# Minibinder variants against a Burkholderiales HNH endonuclease family protein

Target, an HNH endonuclease family protein from Burkholderiales (possibly a single domain of it): MQTRERIAIAQQFKCQRCGCAWMSWRDQVDHDVPLEQGGSNDDENLRLLCDDCHKAKTAGEARARAGCM

Starting minibinder, 94 residues: SISAEQAKAKALEFLKEKLKELGVVDPEIEATVGLFSDNLYLVEFRIKAIDKSRPGKAKVDIIAIGAVKKSGNEMLTIFMYLDNKPYGSETFVN

Computed backbone of the complex, before any changes:
Amino acid sequence: MQTRERIAIAQQFKCQRCGCAWMSWRDQVDHDVPLEQGGSNDDENLRLLCDDCHKAKTAGEARARAGCM
Amino acid sequence: SISAEQAKAKALEFLKEKLKELGVVDPEIEATVGLFSDNLYLVEFRIKAIDKSRPGKAKVDIIAIGAVKKSGNEMLTIFMYLDNKPYGSETFVN
């Protein structure tokens, strides 16, 4: 079973941040700790996020990198 | 293997049976099917219906998500949610 299938079924096709329905054609499997910050591809670091929650997380990470250190 | 439209039709048939089992009537169903993986279609249902078991709040807006196997025309699973909380029983179908 592909990682994407395994994660989505285990997390019941539900966004892990807001709890809304997760759709494969619009929503994301997200690295909780980004790979560029030392995160892994292990299942424990993978989360279903709806598109809105993913955008919010990504924007927050970008602001942190850009100089709000 | 089956088409996306066949997968949507199979998932819709299964959904209607589950809604009937839950006592949900007069469903107005919108369905969207997409390719999930090499092996699965995913079908999202947006349902406006009446749940007779909920006096005072019988009108419900349900989101259901089904995964359908491409190889066997089988429902793998369907999850249903009302207000982002589980609604009814979750099932796997082989």
């Amino acid at each position: 079973m592909q990682t994407r299938e395994r994660i989505a079924i285990a997390q019941q096709f539900k966004c892990q941040r807001c709890g809304c329905a997760w759709m494969s054609w619009r929503d994301q499997v997200d690295h909780d700790v980004p790979l560029e910050q030392g995160g892994s591809n292990d299942d424990e670091n993978l989360r279903l996020l709806c598109d809105d929650c993913h955008k919010a997380k990504t924007a927050g990470e970008a602001r942190a990198r850009a100089g709000c250190m | 293997s089956i088409s996306a439209e066949q997968a949507k039709a199979k998932a819709l048939e299964f959904l209607k049976e589950k809604l009937k089992e839950l006592g949900v009537v007069d469903p107005e169903i919108e369905a969207t099917v997409g390719l999930f993986s090499d092996n699965l279609y995913l079908v999202e249902f947006r349902i406006k219906a009446i749940d007779k078991s909920r006096p005072g709040k019988a009108k419900v807006d349900i989101i259901a998500i089904g995964a359908v196997k491409k190889s066997g025309n089988e429902m793998l699973t369907i999850f249903m949610y009302l207000d982002n909380k589980p609604y009814g029983s979750e099932t796997f179908v082989n």

The site lies near the target's N-terminus. It takes in helical residues Arg4, Glu5, Ala8 and Ile9, and loop residues Gln2, Gln12 to Lys14 and Cys18 to Trp25. All structures and binding changes here come from computation, not from lab measurement.

Each variant is compared with the parent sequence, meaning the best design up to that point, and all changes are made in the binder. The first parent is the starting design, which has no reliable modelled position on the target.

## 1. Y81F

With Y81F, predicted binding goes up. The binder now settles into a defined pose, with Phe81 on strand 4 lying against the target's Lys14, Cys20 and Ala21. The change removes only a hydroxyl, so in this arrangement a plain ring probably suits the nonpolar surface of these residues better. The variant becomes the parent sequence.

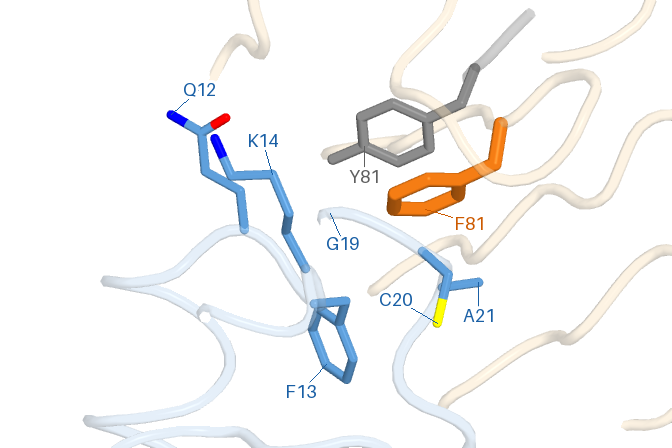
Y81F near target Lys14, Cys20 and Ala21, with the old side chain in gray, the new one in orange and target residues in blue. The close-ups each come from a single predicted structure, whose polar contacts are dashed; the discussion ignores those that don't recur across predictions.

## 2. S1G, K52L, F81Y

Together, S1G, K52L and F81Y seem to diminish predicted affinity. The binder loses its defined pose. Its loop residues Ser1 and Lys52 make no lasting target contact in the parent, whereas Phe81 does. Undoing the previous change is the likeliest cause, though this variant does not isolate it. The parent is kept.

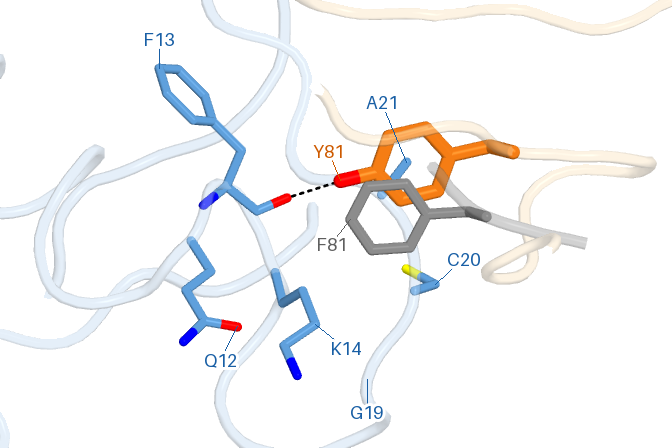
F81Y beside target Lys14, Cys20 and Ala21.

## 3. F79Y

Once F79Y is introduced, the modelled interaction stays about the same. Either ring at this strand 4 position rests against the target's Gln12 and Phe13. The added hydroxyl appears to be tolerated without finding a partner, and Phe79 stays.

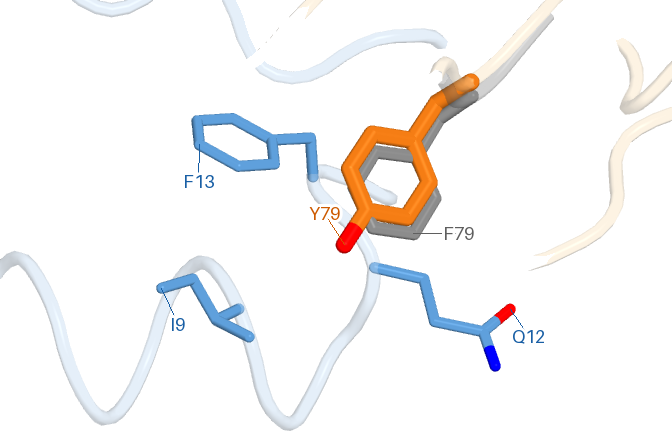
F79Y beside target Ile9, Gln12 and Phe13.

## 4. S1G

Variant S1G has a predicted affinity similar to the parent's. Neither serine nor glycine at the binder's N-terminus engages the target, and a contact lost between binder Ile63 and target Ala21 has no evident cost. This makes S1G an unlikely cause of the drop in variant 2. It is not carried forward.

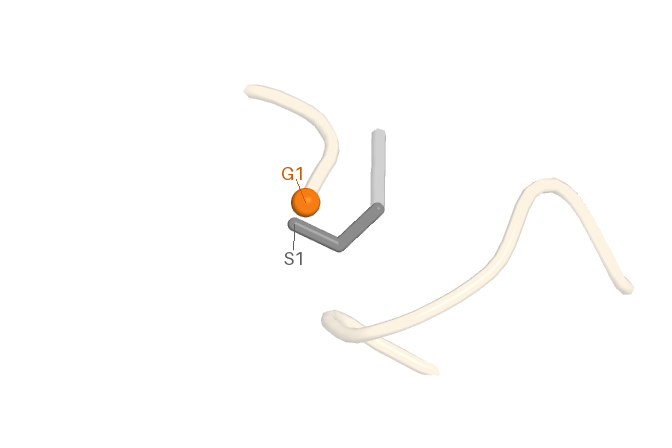
S1G, with no target residue near enough to draw.

## 5. K52L, N73K, F81Y

Think of K52L, N73K and F81Y together as a downgrade to predicted binding. The binder again has no dependable placement. Of the changed residues, only Phe81 touches the target in the parent. Suspicion falls on the tyrosine, but K52L is also shared with variant 2 and cannot be excluded. The parent is unchanged.

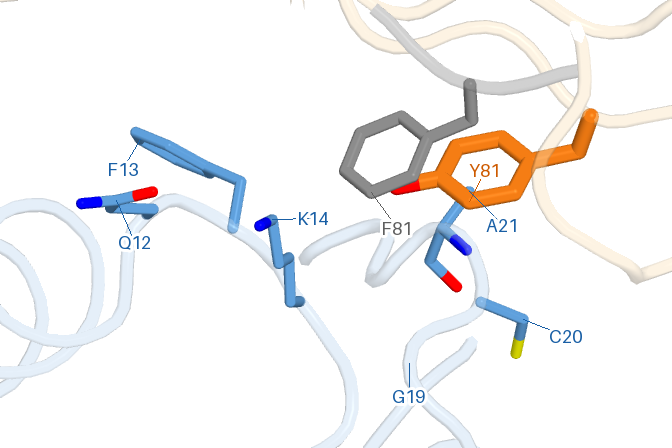
F81Y with target Gln12 to Lys14 and Gly19 to Ala21.

## 6. K52L, I62V, M80K

With K52L, I62V and M80K, predicted binding goes down. The pose becomes uncertain even though Phe81 remains. None of these positions holds a steady contact with the target, so the contacts do not explain the result. An indirect effect through the binder's own fold is possible. The set is dropped.

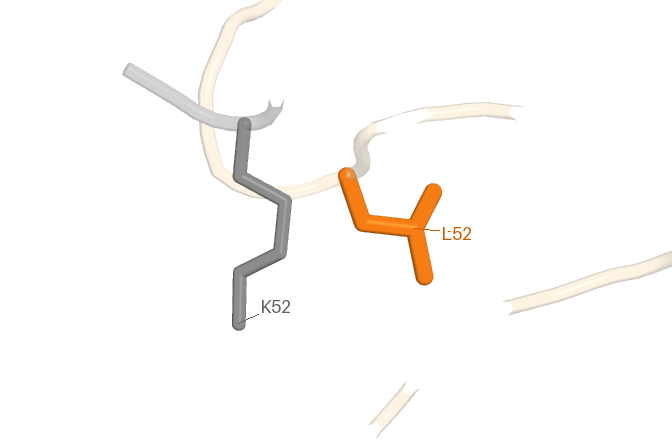
K52L, with no target residue within drawing range.

## 7. E44G

E44G seems to diminish computed affinity. In the parent, Glu44 on strand 2 lies against the target's Met23 and hydrogen-bonds to Ser24 and Trp25. With glycine, no clear pose remains. The likely reason is the loss of this polar anchor, although glycine also tends to destabilize a β-strand. Glu44 is retained.

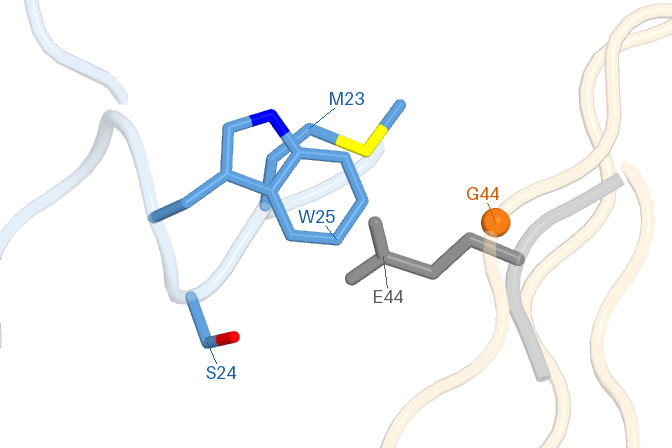
E44G next to target Met23, Ser24 and Trp25.

## 8. D26N, K69A, F81Y

Once D26N, K69A and F81Y are introduced, the predicted interaction weakens. The binder's position is again unresolved, and neither its Asp26 nor its Lys69 has a stable target contact to lose. Each variant that restores Tyr81 to this parent has lost the pose, now including one without K52L. That suggests this particular arrangement depends on Phe81. The parent stands.

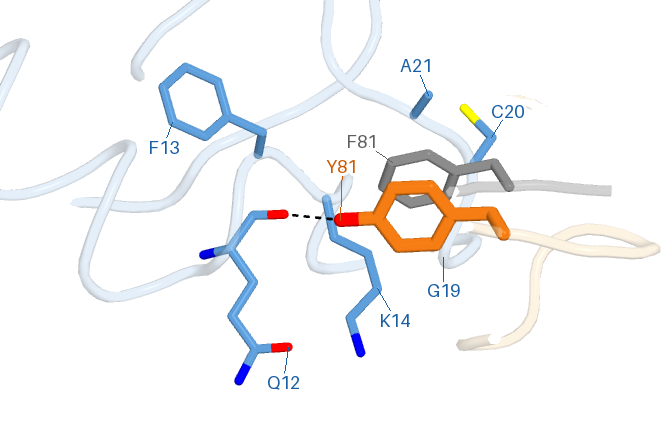
F81Y facing target Lys14, Cys20 and Ala21.

## 9. T91Y

For variant T91Y, predicted affinity is close to the parent's. Position 91, on strand 5, makes no persistent target contact as threonine or as tyrosine. The larger ring apparently has nothing to grip in this pose, and Thr91 stays.

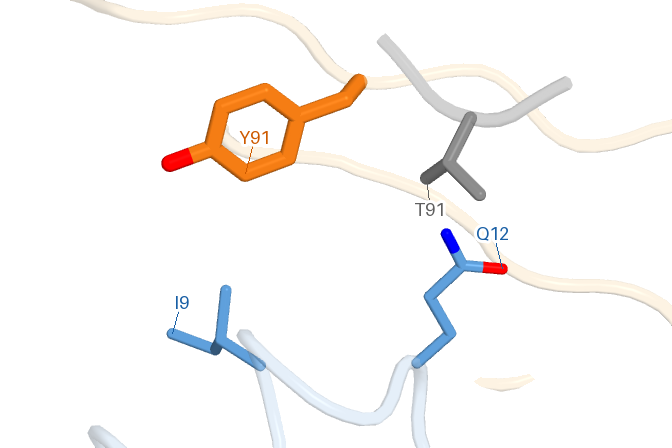
T91Y with target Ile9 and Gln12.

## 10. E74Q, M80K, P86L

Think of E74Q, M80K and P86L together as a large upgrade to predicted binding. The binder shifts on the target. Pro86 on strand 5 touched target Lys14, while Leu86 meets Cys20. Positions 74 and 80 stay clear of the target before and after.

In the new pose, binder Ala67 reaches target Phe13, and binder Met75 reaches Ile9 and Gln12. Binder Phe79 moves onto Lys14, Cys20 and Ala21, where Phe81 had been, and Thr91 now hydrogen-bonds to Gln12. The binder also gives up contacts: Phe36 with target Phe13, Ser37 with Glu5, and the hydrogen bond from Glu44 to Ser24.

Leucine offers more nonpolar surface than proline and suits a strand better, so P86L is a plausible driver, but no variant separates these changes. All of them enter the parent sequence, including M80K, which was also part of the rejected variant 6.

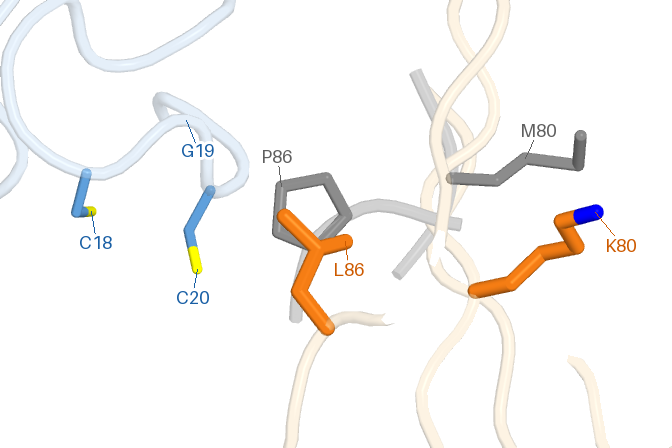
P86L and M80K with target Cys18, Gly19 and Cys20, the old binder overlaid on the new pose.

## 11. F36L, F79I, T91N

With F36L, F79I and T91N, predicted binding goes down sharply. The pose moves again. Ile79 loses the hold that Phe79 had on target Lys14, Cys20 and Ala21, and Asn91 loses the hydrogen bond to Gln12. On strand 1, Phe36 lay against target Arg4, Glu5 and Ser24. Leu36 instead touches Glu5, Phe13 and Trp22, and forms a backbone hydrogen bond with Arg4.

Nearby binder residues Thr32, Leu35 and Ser37 gain contacts, but Glu44, Ala67 and Met75 lose theirs with target Trp25, Phe13 and Ile9, respectively. The gains along strand 1 apparently cannot offset the losses elsewhere. The variant is set aside.

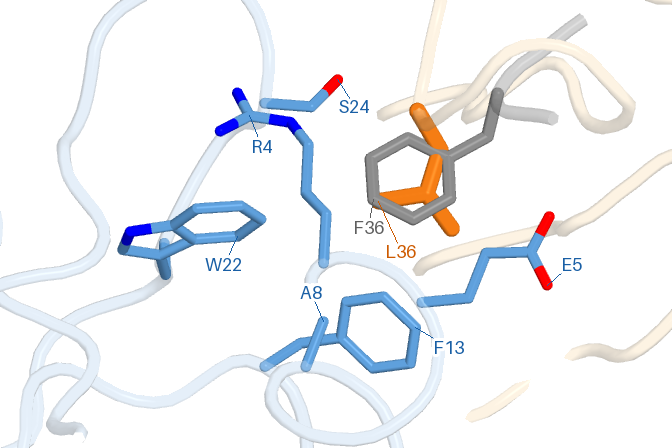
F36L among target Arg4, Glu5, Phe13, Trp22 and Ser24.

## 12. F79L

F79L seems to diminish predicted affinity greatly. Leu79 still touches target Lys14, Cys20 and Ala21. Elsewhere, binder Leu86 loses target Cys20, while binder Phe36 gains Phe13 and Ile65 gains Ala21. These small rearrangements hardly account for so large a drop. A broad, flat ring probably covers this loop surface better than a branched side chain does. Phe79 is kept.

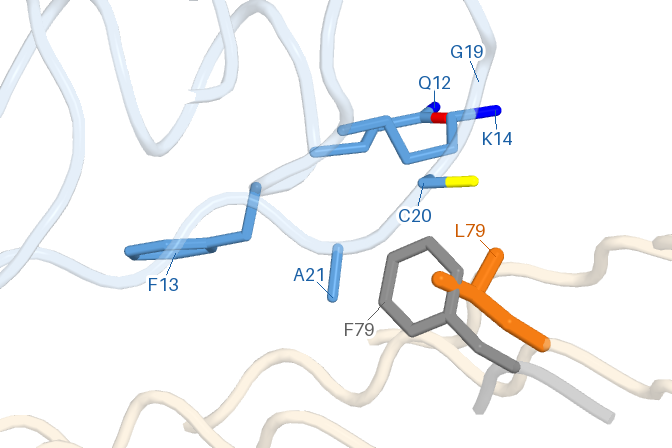
F79L against target Lys14, Cys20 and Ala21.

## 13. I65R

Once I65R is introduced, the modelled interaction weakens severely. Ile65 on strand 3 rests against the target's Phe13, and with arginine the binder no longer has a credible pose. A long, charged side chain is probably hard to bury in this hydrophobic part of the interface. Ile65 stays.

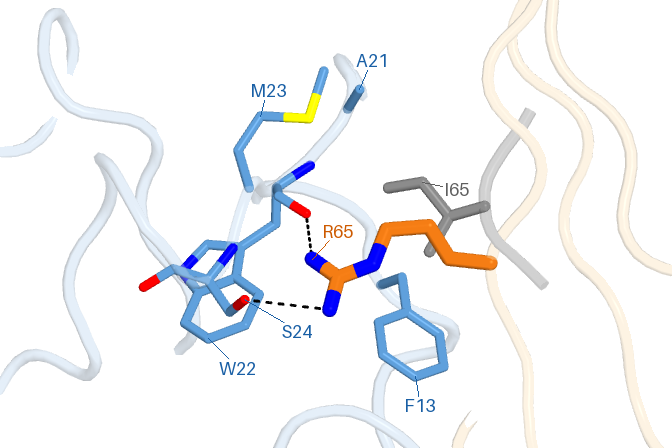
I65R near target Phe13, Ala21 and Trp22.

## 14. F81Y

Variant F81Y has a higher predicted affinity than the parent. Since the shift in variant 10, Phe81 has only grazed target Cys20. Tyr81 sits properly against it and hydrogen-bonds to the backbone of Ala21. Binder Ile63 also gains contact with target Ala21, and Leu86 with Gly19.

The hydroxyl that seemed unwelcome in the earlier pose now has a partner, which probably explains the reversal. A substitution can therefore be worth retesting after a binder moves. This variant becomes the parent sequence.

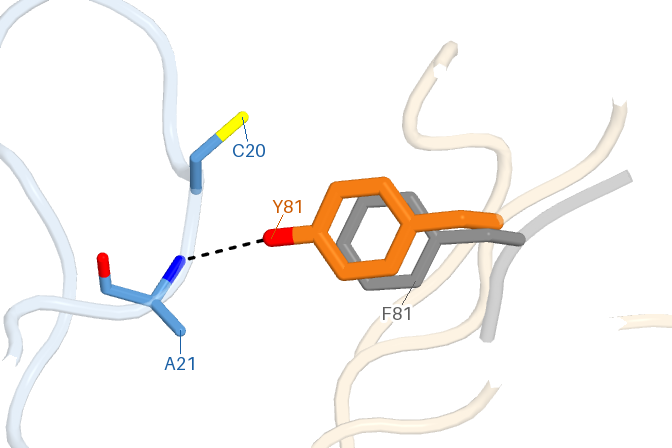
F81Y beside target Cys20 and Ala21.

## 15. F36Y, I63K, F79W

Think of F36Y, I63K and F79W together as a major downgrade to predicted binding. In this parent, Phe36 spans target Arg4, Glu5, Ala8, Phe13, Trp22 and Ser24, but Tyr36 keeps only Glu5 and Ser24. Ile63 on strand 3 covers target Ala21 and Met23, whereas Lys63 only brushes Ala21. Binder Glu44 also loses Met23.

Trp79 keeps the contacts of Phe79, adds target Phe13 and hydrogen-bonds to the backbone of Gly19. Binder Met75 reaches Phe13 too. The lost nonpolar packing at positions 36 and 63 may outweigh these gains, though the individual effects are unknown. None of the changes is adopted.

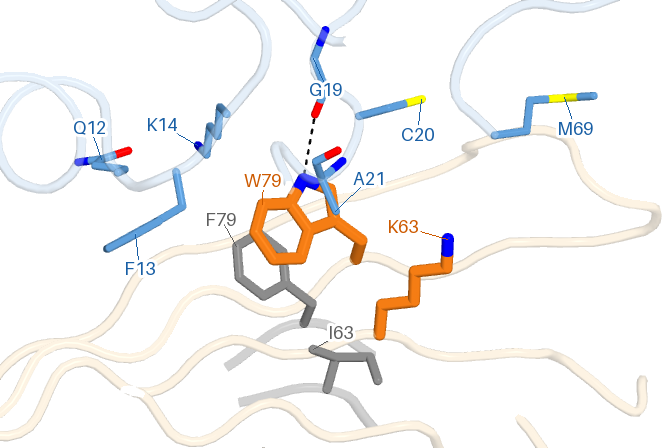
F79W and I63K with target Phe13, Lys14, Gly19, Cys20 and Ala21.

## 16. F36I, I65V, F79W

With F36I, I65V and F79W, predicted binding goes down. Ile36 retains only target Glu5 from the broad patch under Phe36. Val65 still touches Phe13, and Trp79 and Met75 make the same gains as in variant 15. The reduced coverage at position 36 is a likely cause, but tryptophan is never tested alone and could also carry a cost. The parent is kept.

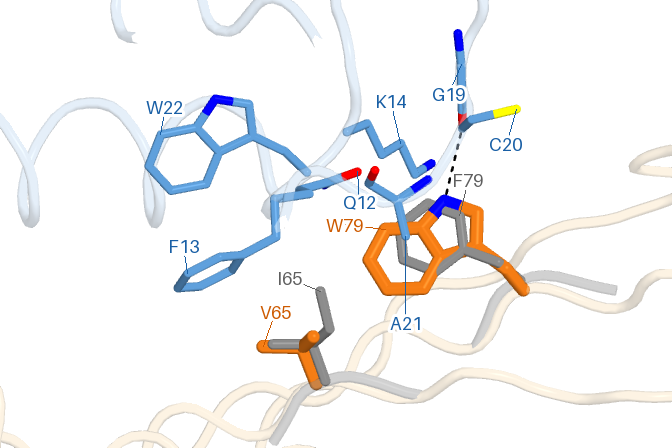
F79W and I65V with target Phe13, Lys14, Gly19, Cys20 and Ala21.

## 17. A67M

A67M seems to leave predicted affinity largely intact. Ala67 on strand 3 touches target Phe13, and the longer methionine also reaches Ile9. Meanwhile, binder Phe36 loses target Arg4, and Ser37 trades its hydrogen bond to Glu5 for simple contact. The gains and losses may cancel, and Ala67 stays.

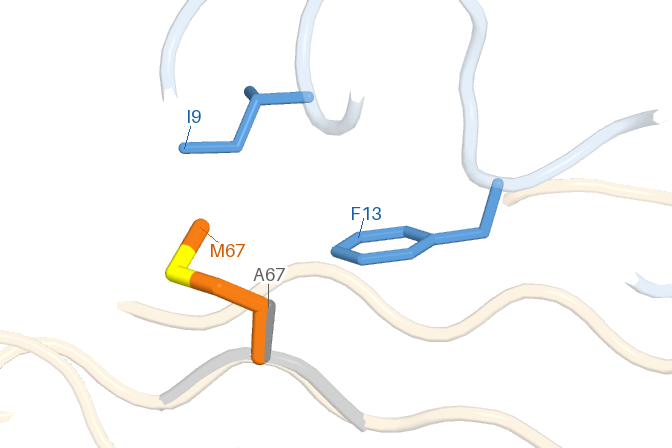
A67M beside target Ile9 and Phe13.

## 18. S37Y

Once S37Y is introduced, the computed interaction weakens. Ser37 on strand 1 hydrogen-bonds to target Glu5, whereas Tyr37 lies against Gln2. The neighboring binder residue Phe36 also loses target Ala8. A small hydroxyl side chain appears to suit the Glu5 carboxylate better than a bulky ring does. Ser37 is retained.

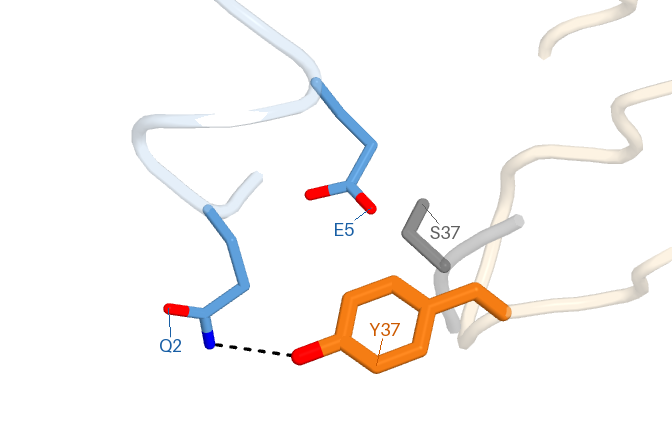
S37Y near target Gln2 and Glu5.

## Final design

The best design is variant 14: SISAEQAKAKALEFLKEKLKELGVVDPEIEATVGLFSDNLYLVEFRIKAIDKSRPGKAKVDIIAIGAVKKSGNQMLTIFKYLDNKLYGSETFVN

It differs from the start by E74Q, M80K and P86L, since position 81 has returned to tyrosine. Its predicted binding is far better than the starting design's, and its interface is modelled with confidence.

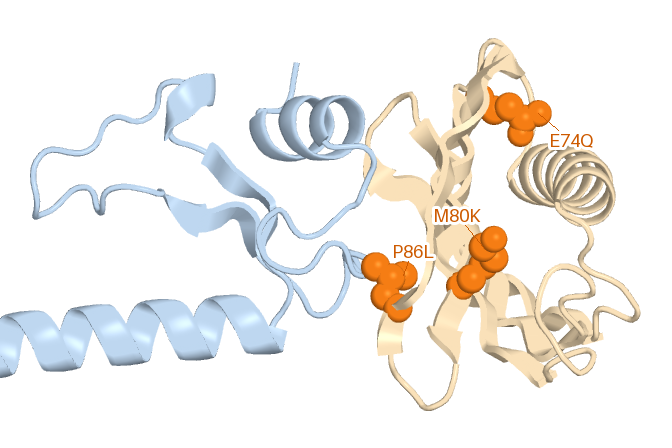
The final complex, with the target in pale blue, the binder in pale orange and the side chains that differ from the start as orange spheres.

## What this target wants from a binder

The predictions favor a β-sheet face with a nonpolar center over the target's Phe13. Binder Phe36, Leu42, Ile65 and Ala67 surround that ring. Beside them, binder Leu40 and Met75 cover target Ile9, and Ile63 covers Ala21 and Met23. Position 67 tolerates methionine without a clear gain.

The target's Lys14 and Gly19 to Ala21 are best met by binder Phe79, Leu86 and Tyr81. Position 79 appears to need an aromatic ring, and tyrosine is preferred at 81 when the pose lets it reach the Ala21 backbone.

Around this center, the models favor well-placed hydrogen bonds: binder Ser37 to target Glu5, Glu44 to Ser24 and Trp25, Thr91 to Gln12, and Thr77 to the Gln12 backbone.

Single changes argue against glycine at 44, arginine at 65, leucine at 79 and tyrosine at 37. Replacing Phe36 or putting lysine at 63 also looks unfavorable, though that evidence comes only from combined changes.